# A nanobody at the surface of a PhnA family protein

The target was a PhnA family protein from the Terrabacteria group.

Target sequence: MDVRDANGNPLTDGDSVTVIKDLKVKGASGAIKQGTKVKNIRLVEGDHNIDCKVDGFGPMKLKSEFVKKL

Starting nanobody, numbered sequentially along the chain: QVQLQESGGGLVQAGGSLRLSCTTSGLTPRTTSLSWFRQAPGEEREFVGAISLSTGSTDYADSVKGRFTISRDNAKNTFYLQMNSLKTEDTAVYYCAALEWDPSDDATLEFYWGQGTQVTVSS

Predicted complex (target, then binder):
């Protein structure tokens, strides 16, 4: 599986990334802010290809185009 | 649309245990996780724990780690919060939730919430 961050850098399981833009979360009091650090990602198949945990929101899937590798 | 309904709340003595249930319907491939949150009077809703629908991995707030456990029964479309070693500070309305990506906006997620179930821990 060839998964790349927003800058084209390859990602692998266990990488740390940062979110490159605010992600709106309806039904909650906050958003996932640009610059949020996300550790120990897992690559999965599909459009949302980053399985991860985000503090305050729990596990979710993100798109690799919305993150950059640390 | 995702629908969630909590049950199992009640009055319990400190040090005791309680299991909450959340029945789900209408989950879609966009649903990423199922979660428990809680809200005490005058406070903001606080993350308690969640399970990833893609990996089955669980995550817990530090305040409940080692005491609370999430499990799931897919045949019954139900997930659970087992609460052990309860403390008076665990008193809150407990909500189950599903987190989904918005089908029309790649940069938006949405929580769908149950109506809540009261847990009261007496000393």
């Amino acid at each position: 599986m060839d998964v790349r961050d927003a800058n084209g850098n390859p990602l692998t399981d266990g990488d740390s990334v940062t979110v490159i833009k605010d992600l709106k979360v309806k039904g909650a009091s906050g958003a996932i802010k640009q610059g949020t650090k996300v550790k120990n990602i897992r690559l999965v198949e599909g459009d949302h290809n980053i399985d991860c945990k985000v503090d305050g929101f729990g596990p979710m899937k993100l798109k690799s185009e919305f993150v950059k590798k640390l | 649309q995702v629908q969630l309904q909590e049950s199992g709340g009640g009055l319990v003595q400190a040090g005791g245990s309680l299991r909450l249930s959340c029945t789900t319907s209408g989950l879609t491939p966009r649903t990423t996780s199922l979660s428990w949150f809680r809200q005490a009077p005058g406070e903001e809703r606080e993350f308690v724990g969640a399970i990833s629908l893609s990996t089955g991995s669980t995550d817990y707030a530090d305040s409940v780690k080692g005491r609370f456990t999430i499990s799931r029964d897919n045949a019954k479309n139900t997930f659970y919060l087992q609460m052990n070693s309860l403390k008076t500070e665990d008193t809150a309305v407990y909500y189950c939730a599903a987190l989904e990506w918005d089908p029309s906006d790649d940069a938006t997620l949405e929580f769908y919430w149950g109506q809540g179930t009261q847990v009261t821990v007496s000393s």

All structures and binding effects here are model predictions, and experiments might show something different.

## Across the three CDR loops

The first candidate was W101F. In CDR3, the binder's Trp101 lay against the target's His48, Lys61 and Leu62 and hydrogen-bonded to the Lys61 backbone. With this substitution, the target was predicted to find the nanobody an essentially unchanged partner. Phenylalanine kept only the His48 contact, suggesting that the others were dispensable. The starting design remained the reference.

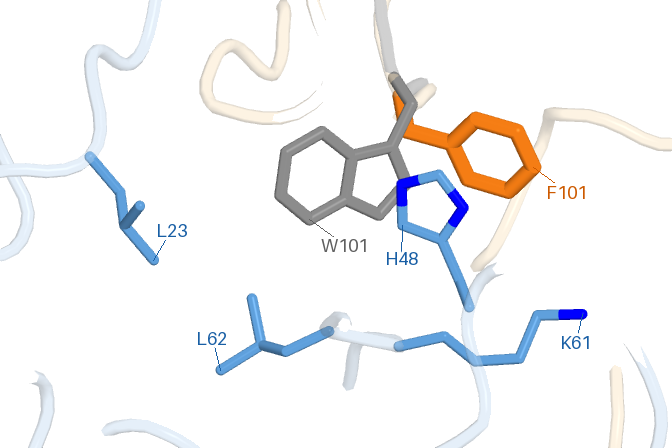
W101F beside the target's His48, Lys61 and Leu62, with the old side chain gray, the new one orange and target residues blue. In every panel, a dashed line is a polar contact in that particular model; the text counts only contacts that most of the models share.

S33I replaced a CDR1 serine that touched the target's Pro59 and hydrogen-bonded to its backbone. It likely disfavored complex formation, and strongly. No reliable binding pose emerged, perhaps because isoleucine added branched bulk while removing the hydrogen-bonding group.

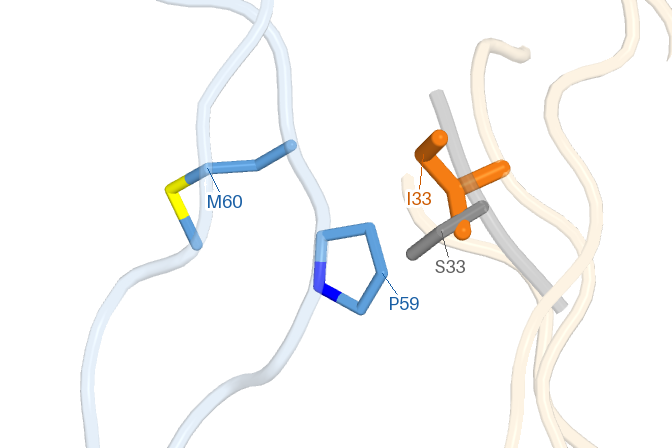
S33I with the target's Pro59 and Met60.

Next came S54D in CDR2, where serine hydrogen-bonded to the target's Asp51 and touched Lys61. Predicted binding was about the same. Aspartate formed a salt bridge with Lys61 but sat near the like-charged Asp51, so attraction and repulsion may have canceled.

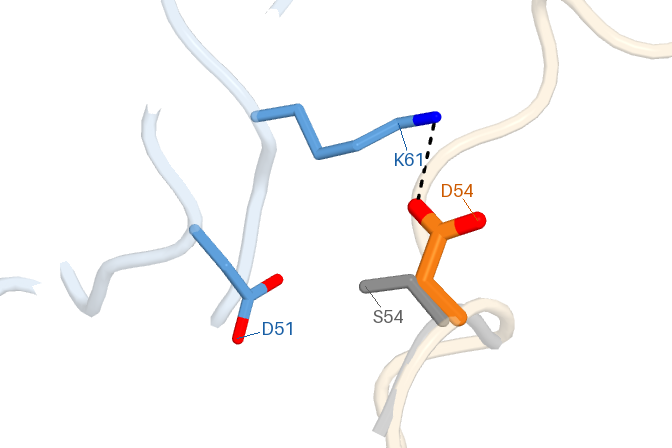
S54D with the target's Asp51 and Lys61.

S57I changed a CDR2 serine that had no consistent contact with the target. The model had the target held about equally tightly. Isoleucine only grazed the target's Arg42 and Pro59, probably burying too little surface to matter.

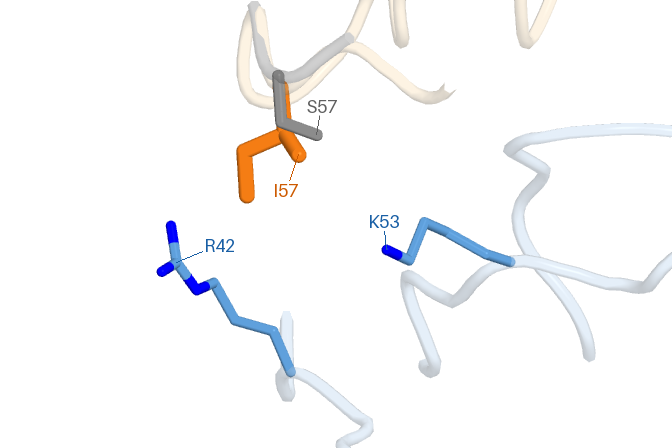
S57I near the target's Arg42 and Lys53.

L99W enlarged a CDR3 leucine that rested on the target's Met60. This variant's engagement with the target likely faded sharply. The model could not place the nanobody with confidence, plausibly because the indole ring needed more room than the site offered.

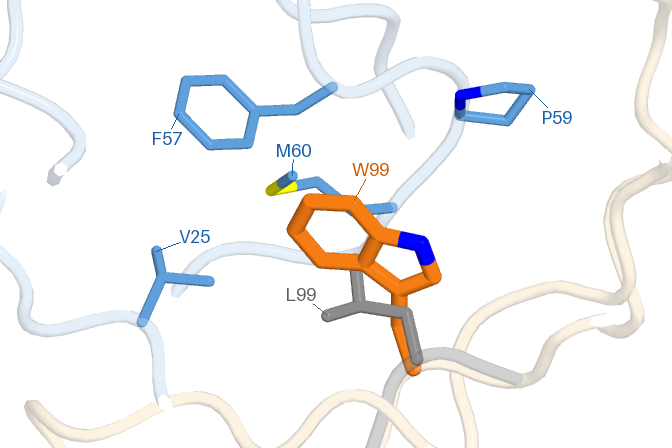
L99W among the target's Val25, Phe57, Pro59 and Met60.

S54K returned to the serine beside the target's Asp51 and Lys61. Built this way, the nanobody was expected to be a looser partner. Lysine found no lasting contact, and the binder's Thr55 came away from Asp51. A long, positive side chain may have been unwelcome so near Lys61.

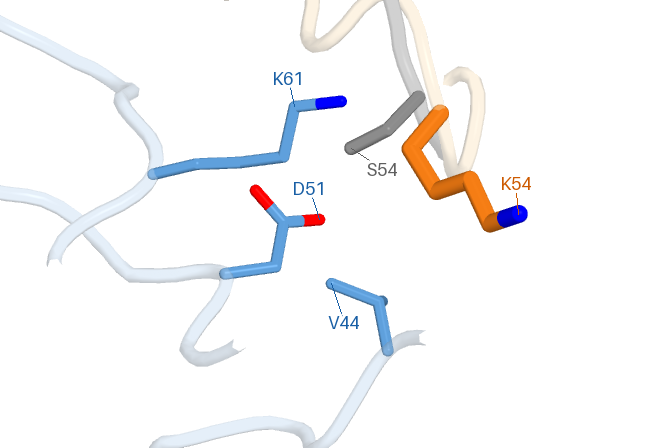
S54K with the target's Val44, Asp51 and Lys61.

## CDR3 and the target's hydrophobic residues

F111Y added a hydroxyl to a ring that lay on the target's Val25, Ala28 and Phe57, at a position whose backbone paired with Lys26. The substitution likely favored complex formation, and this candidate became the reference. Tyrosine kept all those contacts. Elsewhere, the binder's Thr55 gained a hydrogen bond to the target's Asp51 and its Trp113 settled against Gly27, while a few other packing contacts lapsed. The hydroxyl had no evident partner, so the contacts did not clearly explain the gain.

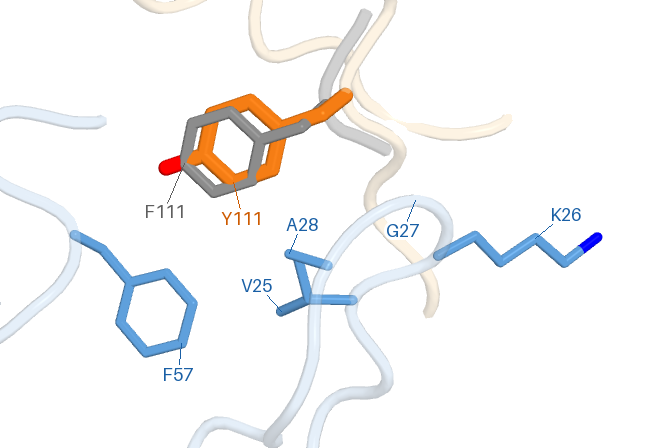
F111Y with the target's Val25, Lys26, Ala28 and Phe57.

L99V shortened the binder's leucine on the target's Met60. Computed binding was diminished relative to the new reference. Valine no longer reached the target consistently, and despite some new contacts elsewhere, the binder's Tyr111 lost touch with Phe57. Taken with the tryptophan result, this suggested a space suited to leucine's size.

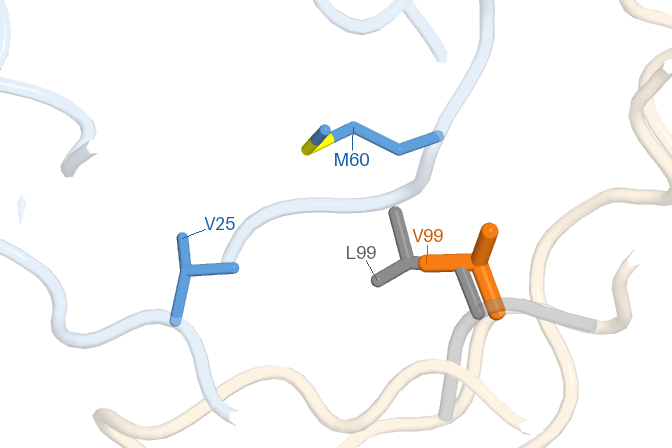
L99V with the target's Val25 and Met60.

L109Y altered a CDR3 residue whose steady contacts were backbone hydrogen bonds with the target's Lys24 and Lys26. With tyrosine there, the target was predicted to be held much more tightly, and the candidate became the reference, carrying F111Y with it. The backbone pairing survived, while the ring nestled against the target's Leu23, Val25, His48 and Met60 and the hydroxyl reached the Lys61 backbone. Tyrosine apparently filled a hollow that leucine had left underused. Meanwhile, the binder's Trp101 gave up its own bond to that backbone, and Ser54 switched its hydrogen bond from Asp51 to Lys61.

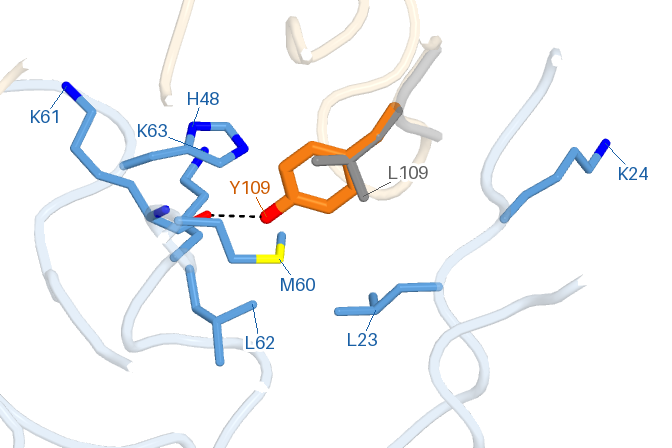
L109Y among the target's Leu23, His48, Met60 and Lys61.

## CDR1 and CDR2, facing the target from Asp51 to Lys61

S33V replaced the binder's serine that bonded to the backbone of the target's Pro59. The variant's engagement likely fell off steeply. Valine touched Pro59 and Met60 but could not make the hydrogen bond, and the binder's Thr32 and Thr55 lost packing on Met60 and Asp51, respectively. As with isoleucine, a branched hydrocarbon seemed a poor match for a backbone group needing a polar partner.

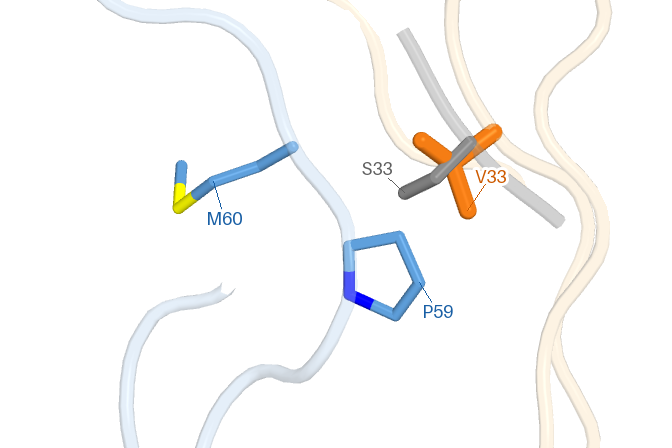
S33V with the target's Pro59 and Met60.

S54T added a methyl group to the serine now bonded to the target's Lys61. The modelled nanobody was much the same partner as before. Threonine preserved the bond and added a contact with the target's Val44, with no clear benefit. The position appeared to tolerate several short polar side chains.

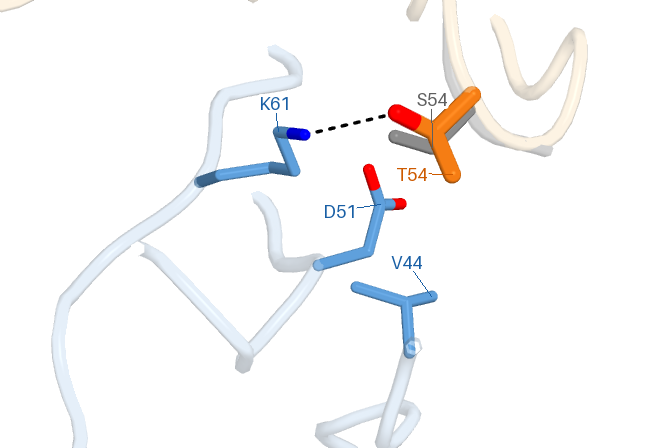
S54T with the target's Val44, Asp51 and Lys61.

S35K put a positive charge at the end of CDR1, where serine only brushed the target's Phe57. It likely disfavored complex formation. Lysine did hydrogen-bond to the Phe57 backbone, but that may not have repaid the cost of burying a charge.

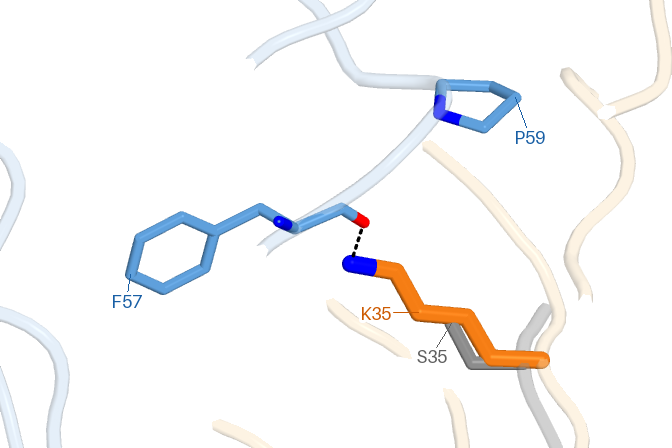
S35K with the target's Phe57 and Pro59.

S35D gave the same serine beside the target's Phe57 the opposite charge. Predicted binding was again diminished. Aspartate merely skimmed Phe57 and found no partner. Since both charges fared worse than serine, this spot probably preferred a neutral residue.

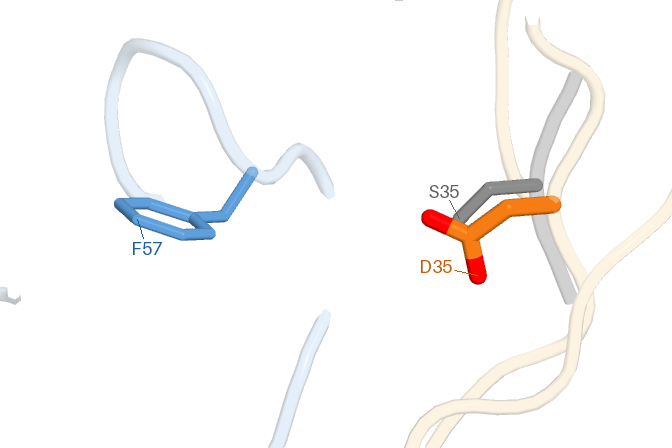
S35D beside the target's Phe57.

T58P changed a CDR2 threonine whose backbone hydrogen-bonded to the target's Lys53. With proline in place, the target was expected to be held more weakly. That bond persisted, but the binder's Thr55 lost its hydrogen bond to the target's Asp51, and Ser54 swung from Lys61 back to Asp51. Proline's rigid ring may have strained the loop.

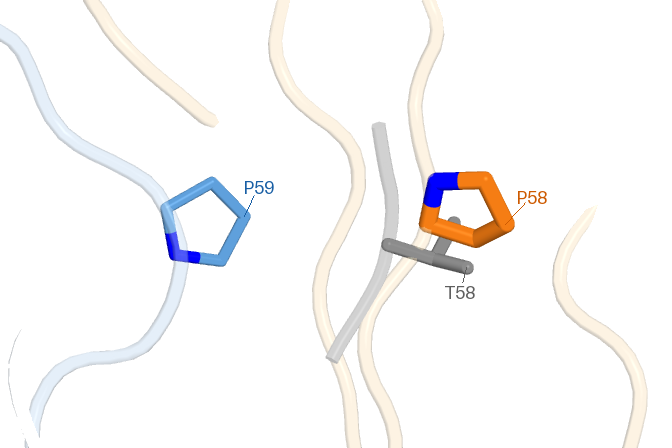
T58P near the target's Pro59.

S33N placed an amide where the binder's serine bonded to the target's Pro59 backbone. Engagement with the target likely intensified, and this candidate took over as the reference. Asparagine hydrogen-bonded to the backbones of both Phe57 and Pro59, and the binder's Thr32 gained a bond to the Lys61 backbone, though it lost contact with Met60. Satisfying a second backbone group probably helped. The result also suggested that isoleucine and valine had suffered from their apolar, branched character more than from size alone.

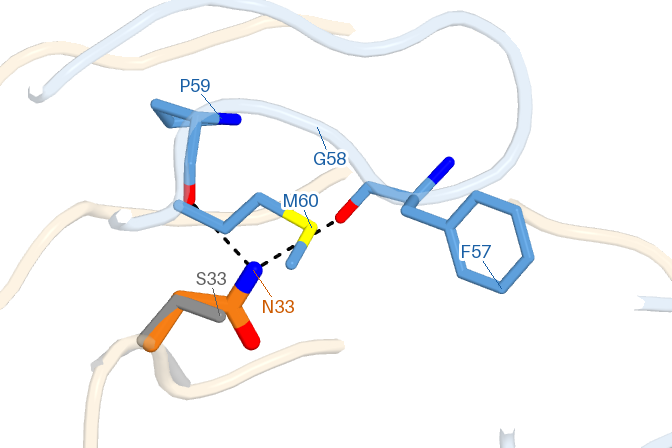
S33N along the target's Phe57, Gly58, Pro59 and Met60.

## CDR3 beside the target's Lys26

E110A trimmed a binder glutamate that leaned on the target's Lys26. The target was predicted to find this an about equally tight partner, so the reference stood. Alanine scarcely reached Lys26. The glutamate had formed no salt bridge there, which may explain why it was not missed.

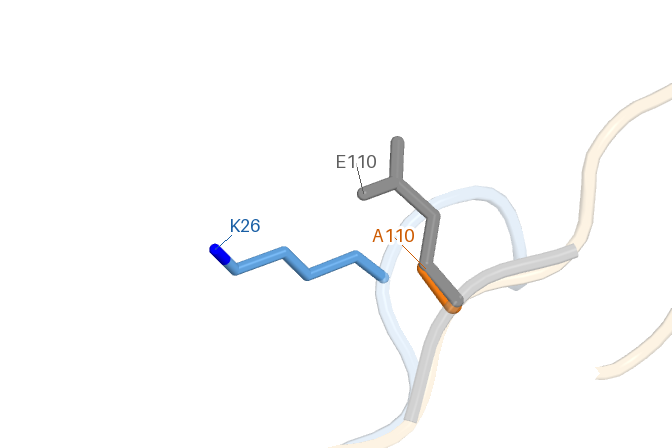
E110A beside the target's Lys26.

## The whole interface

The best design combined S33N, L109Y and F111Y. It had a confidently modelled interface and was predicted to bind far better than the starting nanobody.

Final sequence: QVQLQESGGGLVQAGGSLRLSCTTSGLTPRTTNLSWFRQAPGEEREFVGAISLSTGSTDYADSVKGRFTISRDNAKNTFYLQMNSLKTEDTAVYYCAALEWDPSDDATYEYYWGQGTQVTVSS

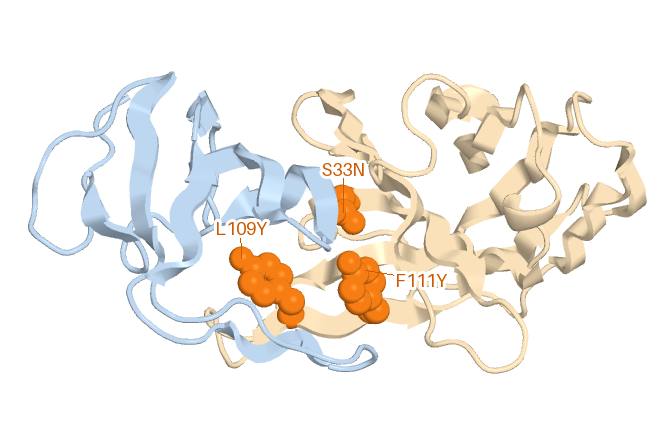
The final complex, with the target pale blue, the binder pale orange and the side chains that differ from the start shown as orange spheres.

The predictions favored a binder whose CDR3 backbone paired with the target's Lys24 and Lys26, with tyrosines at positions 109 and 111. Tyr109 brought the largest gain, lying against the target's Leu23, His48 and Met60 while bonding to the Lys61 backbone. Tyr111 covered Val25, Ala28 and Phe57. Binder position 99 did best with leucine against Met60, and position 33 with asparagine reaching the Phe57 and Pro59 backbones.

Around that core, the binder's Ser52, Ser54 and Thr55 hydrogen-bonded to the target's Asp51. Its Asp102 and Asp106 formed salt bridges with Lys26 and Lys63, although neither aspartate was varied. Binder positions 57, 101 and 110 each tolerated the one substitution tried.

The predictions argued against branched hydrophobic residues at 33, either charge at 35, lysine at 54, proline at 58, and tryptophan or valine at 99. Above all, they favored side chains that fitted the target's hydrophobic surface and gave its exposed backbone hydrogen-bonding partners.